The target was the stage 0 sporulation protein A homolog from Bacillota.

Target sequence: MSKSILIVDDQKGVRRLLEELFRKEGFSVIAAVDGLEAIKKNIESNPDLILMDMKMPNMNGLEASEQILTNDKEKLIVMMTAYGEMEIVKEALEIGVKKCITKPFDIMELKDMVENLLVS

Starting binder sequence: RVELSPEDEREFRRFKRKYRPLLEEAAKSKAKRRALLRQGQAQWAAAYGTDPELADEGILLARVALRLERRAEASGEEEISDEALEEAIREVIA

Co-folded model of the target and the binder:
Amino acid sequence: MSKSILIVDDQKGVRRLLEELFRKEGFSVIAAVDGLEAIKKNIESNPDLILMDMKMPNMNGLEASEQILTNDKEKLIVMMTAYGEMEIVKEALEIGVKKCITKPFDIMELKDMVENLLVS
Amino acid sequence: RVELSPEDEREFRRFKRKYRPLLEEAAKSKAKRRALLRQGQAQWAAAYGTDPELADEGILLARVALRLERRAEASGEEEISDEALEEAIREVIA
């Protein structure tokens, strides 16, 4: 039984890179381009983990994460942020986001972190 | 075979020309594909926030590395043919 990951990023290159990375590792992968789509696909697919980019048009990652966690406090969300966004990181962790990782990140370290979170 | 738009065909040719030595090395072995992945990632990191085009090219290099390794694993062959290399690049550009 494969675990599923929802990848949320408005930048096509990063979104496709992460899809390819996690599919290669055997995960079922769903993608979204903004926070509104993320909320819809979370409901539709109930992924085991969400990789949520912070800065996106329409609805940003913090807004989307807050809505998702309000309805499912146990959802595993890892937020991808930019350098220098310490206030946003603090807020994300306070609402229940599991971890934050800063772009640009080490691709293999992200893979290992996600796999470790899903082992339990 | 992936069909590219005229604009993507120009990007394909520019990308292939610019990175030819790295791409050809990546076709040779798993170790070279891992090196390409690391170089793409390093380029993304170095250019992030300062040179969007160069950062995007770093992501493309990383994606090519992943696709080449997937093809090698599927075929059971370590070395990637020139034709398969070009197709992998087309898939990433599309």

All structures and binding effects described here were computed, and none was measured.

In round 1, Y48->S/R63->Q was predicted to give a poorer binder than the starting design, which remained the running best. Loop residue S48 still lay against target P104 but no longer reached K103. In helix 3, Q63 kept contact with target R16 and L17, shedding both a like-charge approach to R16 and a salt bridge to E20. Binder Q41 also lost its hydrogen bond to target D106. New polar contacts from binder R70, E91 and V92 apparently did not compensate.

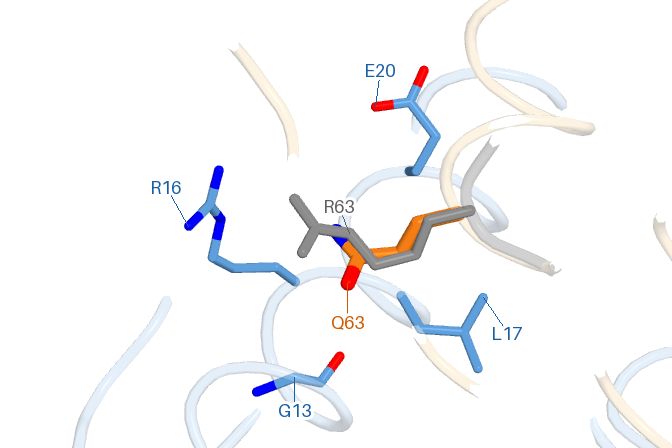
R63->Q, with the old side chain in gray, the new one in orange, and target G13, R16, L17 and E20 in blue. Throughout, dashed lines are the polar contacts of just the one model drawn; the description keeps to bonds found in a majority of the models.

In round 2, the computed outcome for Q41->V/E69->I was a large loss, and the pair was dropped. Binder Q41, in helix 2, had hydrogen-bonded to target D106 and the I107 backbone, while E69, in helix 3, had rested against target K24. The variant could not be placed reliably on the target, so its contacts were unknown, although a valine side chain cannot form hydrogen bonds.

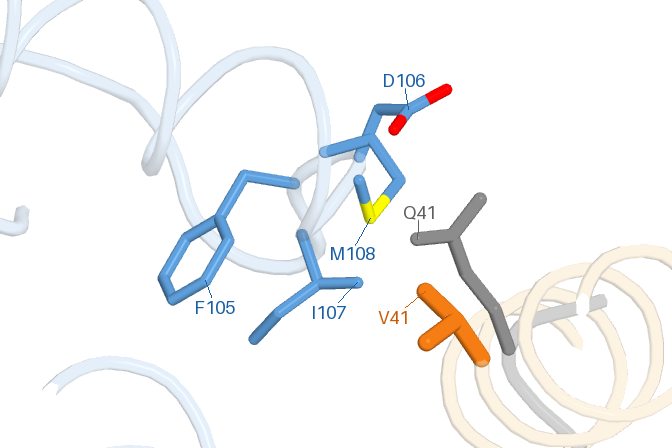
Q41->V beside target F105, D106, I107 and M108.

Predicted affinity following Q43->V, in round 3, increased, and this variant became the running best. Neither glutamine nor valine at this helix 2 position made a persistent contact with the target, so the contacts did not explain the gain.

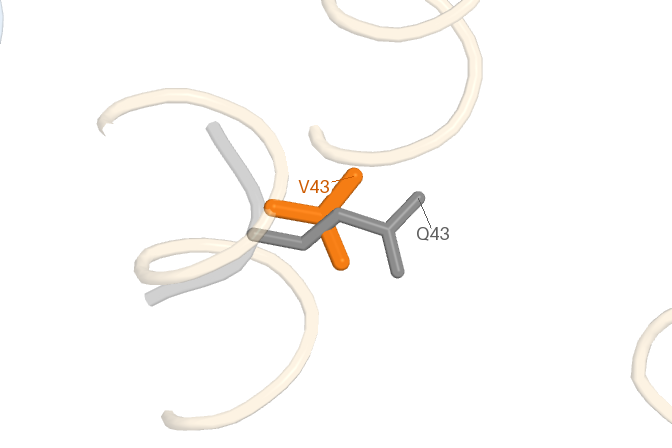
Q43->V, with no target residue near enough to be drawn.

Against the running best, A62->M/R63->Q in round 4 was predicted to give a better binder, and both substitutions were carried forward. In helix 3, A62 had only grazed target L17 and I107, whereas the longer methionine packed against both. Q63 again gave up the salt bridge to target E20 and removed a positive charge near R16. The backbones of binder E91 and V92 gained hydrogen bonds to target R16, and binder L37 replaced Q41 in packing against target I107. Better filling of a hydrophobic patch plausibly contributed, but neither substitution was tested alone.

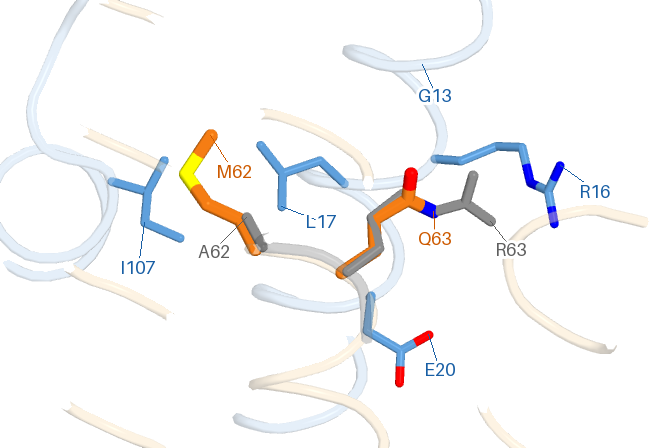
A62->M/R63->Q with target G13, R16, L17, E20 and I107.

The modelled outcome for Y48->D/M62->I/V92->Y/A94->W, in round 5, was a large loss, and the set was discarded. Binder Y48 had contacted target K103 and P104, and binder M62 had covered target L17 and I107. Near the binder's C-terminus, V92 and A94 had lain by target R16. No dependable complex emerged, so the loss could not be traced to any one change.

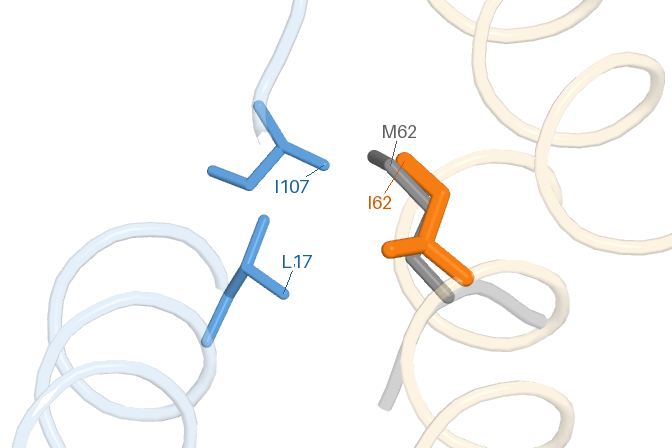
M62->I beside target L17 and I107.

In round 6, predicted affinity following I59->V was essentially maintained, and the running best kept I59. The smaller valine preserved this helix 3 position's contacts with target G13 and L17 and added V14, suggesting that either branched hydrophobic residue suited the site.

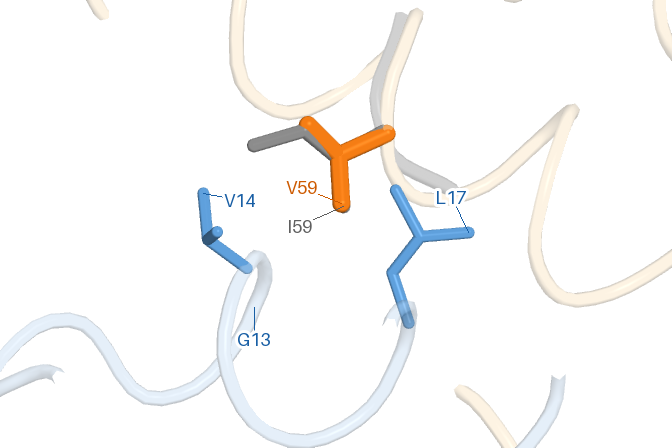
I59->V beside target G13, V14 and L17.

In round 7, R67->H/R70->H/E91->S/V92->N was predicted to weaken binding and was not retained. Both helix 3 arginines had formed salt bridges with target E20, which the shorter, largely neutral histidines did not reproduce. In helix 4, S91 and N92 lost the backbone hydrogen bonds to target R16, and packing by binder I59, Q63 and E69 also diminished. Poorer engagement of the target's charged residues was a likely cause.

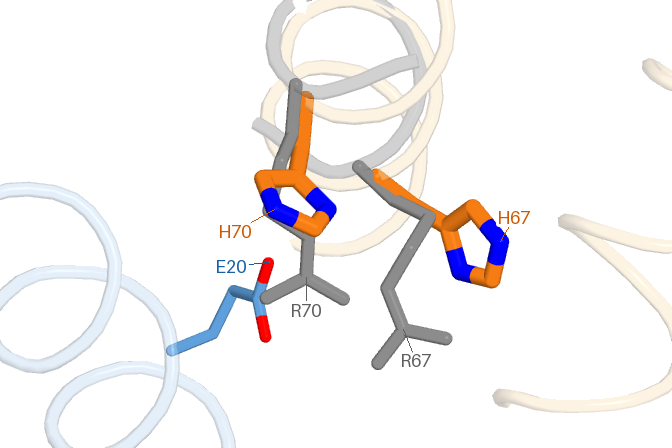
R67->H/R70->H with target E20.

The computed outcome for Q39->Y, in round 8, was a wash, leaving the running best as it was. This helix 2 position had no lasting contact with the target before or after the substitution, consistent with the lack of effect.

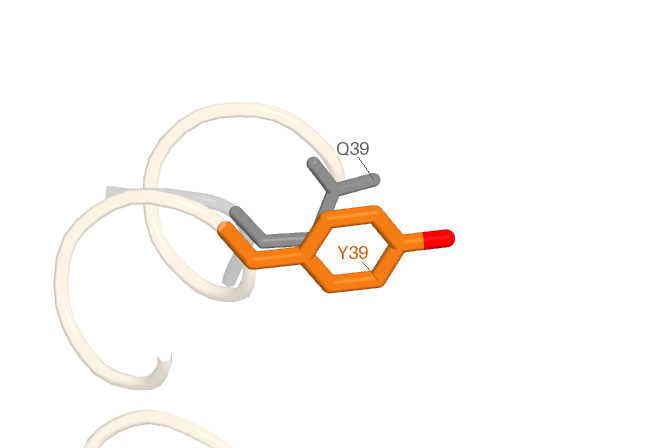
Q39->Y, with no target residue close enough to be shown.

Predicted affinity following Y48->V/Q63->E/L66->T/E73->D, in round 9, decreased sharply, and none of the substitutions was kept. Binder E63 gained a salt bridge to target R16, but V48 lost target K103 and the small, polar T66 lost target L21. The shorter D73 no longer formed a salt bridge with target K24, and binder R67 lost its bridge to target E20. The new charge pair appeared insufficient to offset these scattered losses.

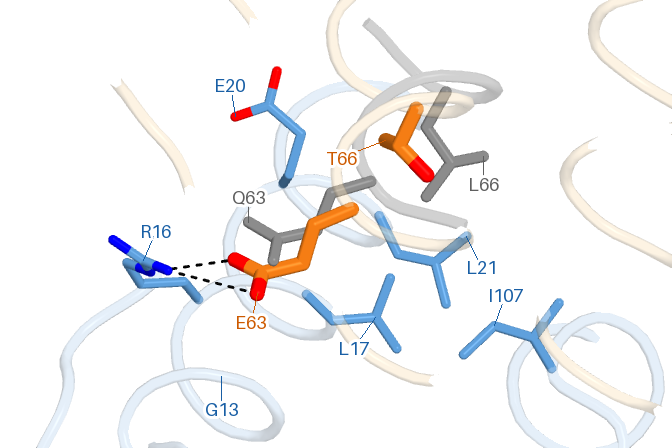
Q63->E/L66->T with target R16, L17, E20 and L21.

In round 10, L37->I/Q41->N was predicted to leave binding about unchanged, and the running best stood. In helix 2, I37 contacted target I107 and M108 as leucine had. N41 kept the hydrogen bond to the target I107 backbone and added one to that of F105, while binder Q63 lost its packing against target R16. These changes may have balanced each other.

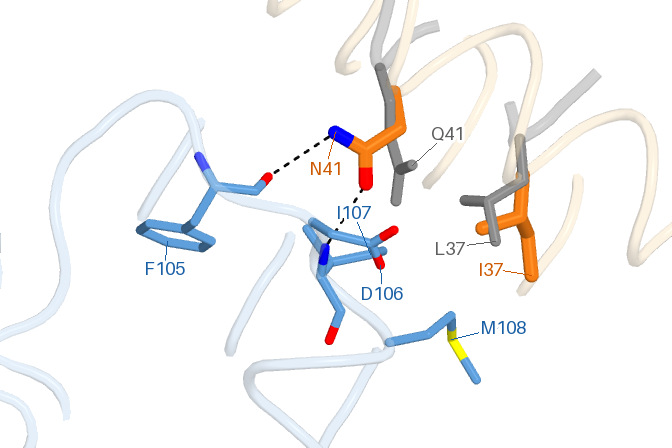
L37->I/Q41->N with target F105, D106, I107 and M108.

The modelled outcome for Q41->E, in round 11, was a loss, so glutamine was retained. Binder Q41 had lain against target D106 and hydrogen-bonded to the I107 backbone. Glutamate made neither contact and placed a negative charge beside target D106. Because the two side chains are similar in size, this single substitution pointed to charge repulsion.

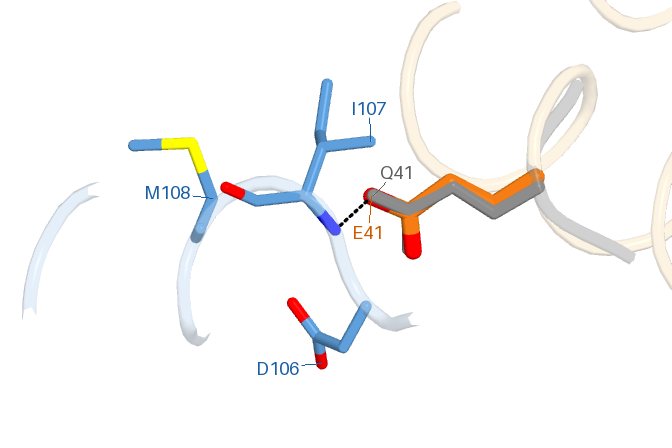
Q41->E beside target D106, I107 and M108.

In round 12, computed affinity following L37->I/L66->F/R70->K/E73->K fell steeply, and the variant was set aside. The bulkier F66 reached target L17, L21, K24 and I107, but binder I37 now only brushed target I107. Neither lysine engaged the target consistently, so their predecessors' salt bridges to target E20 and K24 were lost, along with packing by binder Q63, R67 and E69. The ring may have displaced helix 3, and the charge reversal at position 73 was probably unfavorable near target K24.

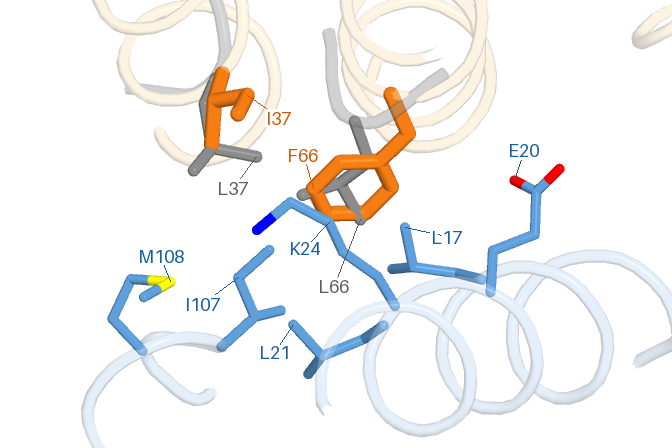
L37->I/L66->F with target L17, E20, L21, K24, I107 and M108.

Against the running best, Q41->Y/Q63->S in round 13 was predicted to make little difference and was not adopted. Y41 lost the backbone hydrogen bond to target I107 but lay against F105 and D106, while the small S63 made only glancing contacts around target R16 and L17. Aromatic packing may have made up for the lost interactions.

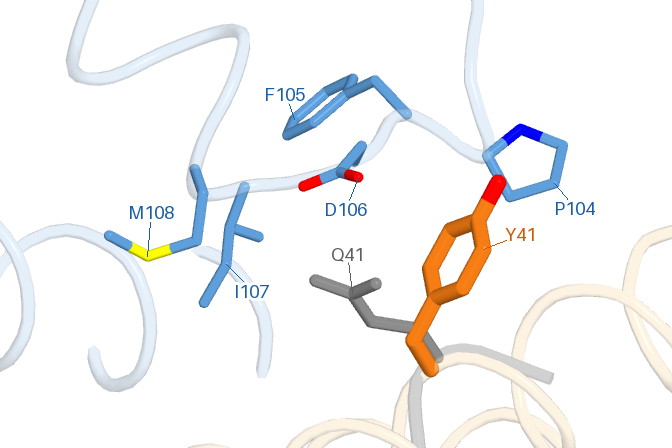
Q41->Y beside target P104, F105, D106, I107 and M108.

In round 14, the predicted outcome for A45->L/I59->R/E69->I/E91->L was a large loss, and the set was dropped. Each substituted position kept its contacts, and L45 in helix 2 reached target F105 as well as P104. Elsewhere, binder L66 gained target K24, but L37 lost target I107 and M108, and R70 lost its salt bridge to target E20. A long, charged R59 against target G13 and L17 may have shifted the binder, although its effect was not isolated.

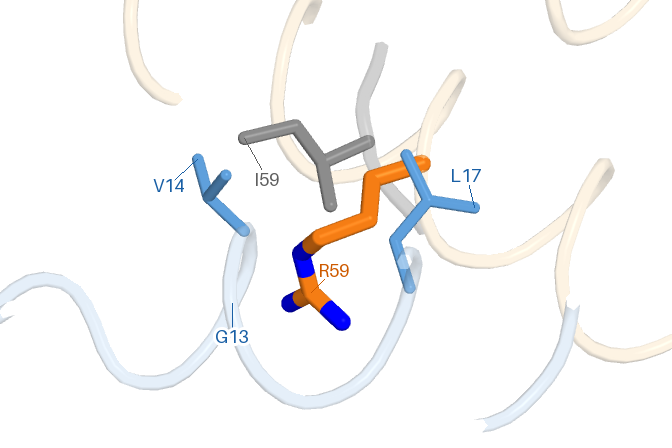
I59->R beside target G13, V14 and L17.

Modelled affinity following I59->V/R70->L, in round 15, was maintained, and the running best did not change. V59 again added target V14, whereas L70 could not form the salt bridge to target E20. Binder L37 and Q63 also lost packing against target M108 and R16, respectively. The R70 bridge thus seemed dispensable, perhaps because binder R67 still paired with the same glutamate.

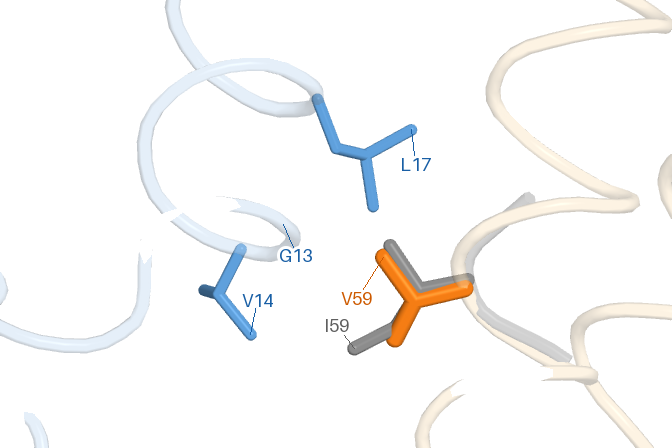
I59->V with target G13, V14 and L17.

In round 16, K16->M/Q41->N/A45->M/Y48->S was predicted to give a better binder, which became the running best. N41 hydrogen-bonded to the backbones of target F105 and I107 and packed against D106 and I107. M45 extended the alanine's contact with target P104 to F105, while S48 kept only P104. Binder M16, in helix 1, had no stable target contact, and binder L37 lost target M108. Since N41 and S48 had appeared earlier in variants that did not improve, hydrophobic packing by M45 was a plausible contributor, but the gain could be assigned only to the whole set.

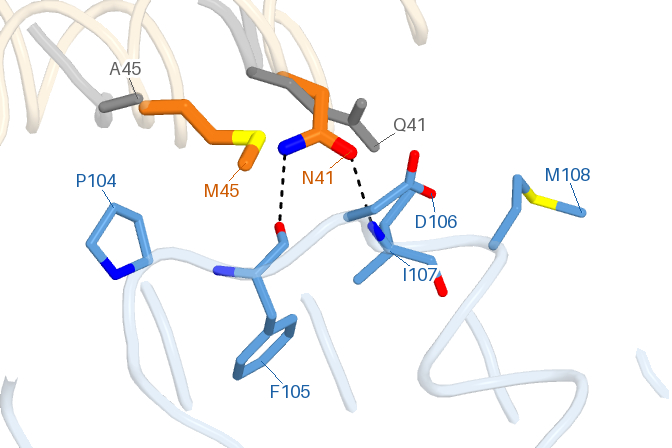
Q41->N/A45->M with target P104, F105, D106, I107 and M108.

The computed outcome for W44->Y/L66->E/E69->I/I93->M, in round 17, was a large loss, and the running best was kept. Binder W44 had covered target P104 and F105, L66 had contacted target E20 and L21, and E69 had met target K24, while I93 lay at the margin. The variant yielded no trustworthy binding geometry. A smaller ring at position 44 and an acid near target E20 were therefore only possible explanations.

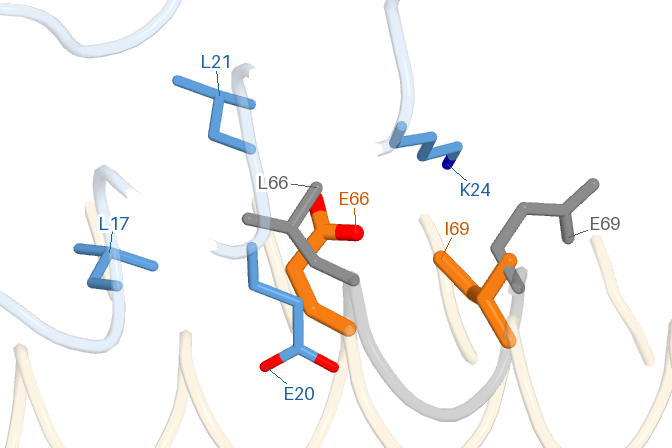
L66->E/E69->I with target L17, E20, L21 and K24.

In round 18, predicted affinity following S48->G/M62->D/E69->N/V92->L decreased greatly, and the substitutions were discarded. D62 still lay against target L17 and I107, where a carboxylate would probably pay a high cost for shedding water. G48 made only faint contact with target Y83 and P104, and N69 lost target K24. L92 preserved its backbone hydrogen bond to target R16, but neighboring binder E91 did not.

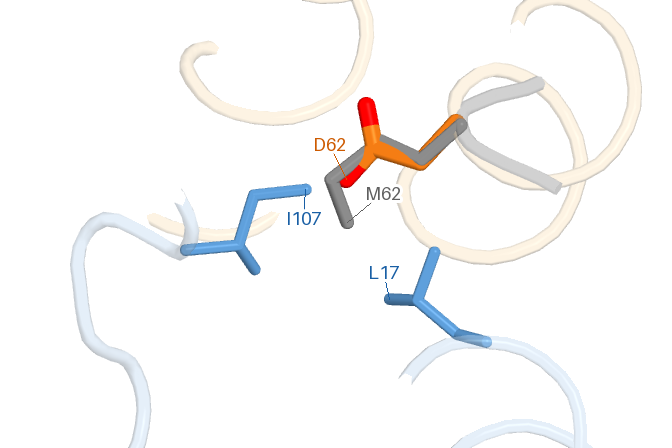
M62->D beside target L17 and I107.

The best design overall came from round 16. It carried K16->M/Q41->N/Q43->V/A45->M/Y48->S/A62->M/R63->Q and was predicted to bind far better than the starting design, with a confidently modelled interface.

Final binder sequence: RVELSPEDEREFRRFMRKYRPLLEEAAKSKAKRRALLRQGNAVWMAASGTDPELADEGILLMQVALRLERRAEASGEEEISDEALEEAIREVIA

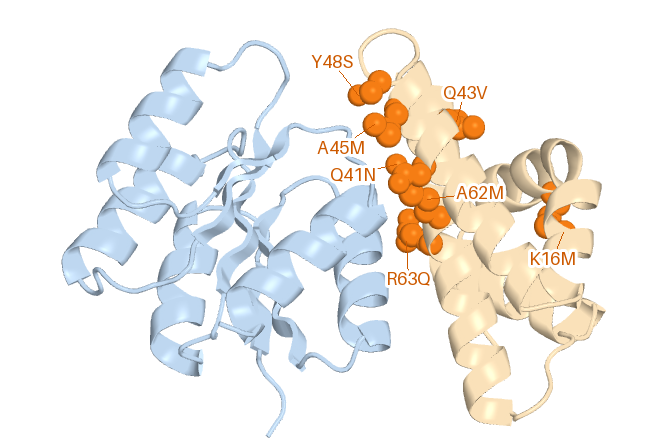
The whole final complex, with the target in pale blue, the binder in pale orange, and side chains that differ from the start as orange spheres.

Overall, the predictions favored a binder that covered the target's exposed hydrophobic residues and paired with the charges beside them. In helix 2, this meant large nonpolar side chains, W44 and M45, over target P104 and F105, and L37 against target I107. Position 41 suited a neutral amide able to bond to the target backbone, although tyrosine was tolerated in one combination. V43 was favored for reasons the contacts did not reveal.

In helix 3, the favored arrangement placed isoleucine or valine at position 59 against target G13 and L17, methionine at 62 across target L17 and I107, a neutral Q63 beside target R16, and leucine at 66 against target L21. Around these, binder R67 and the more dispensable R70 paired with target E20, binder E73 paired with target K24, and the binder's C-terminal backbone bonded to target R16 and K12.

The predictions argued most directly against an acid at binder position 41, beside target D106. With less certainty, because the substitutions came in groups, they also disfavored charged residues at positions 59, 62 and 66, and the loss of salt bridges to target E20 and K24 together.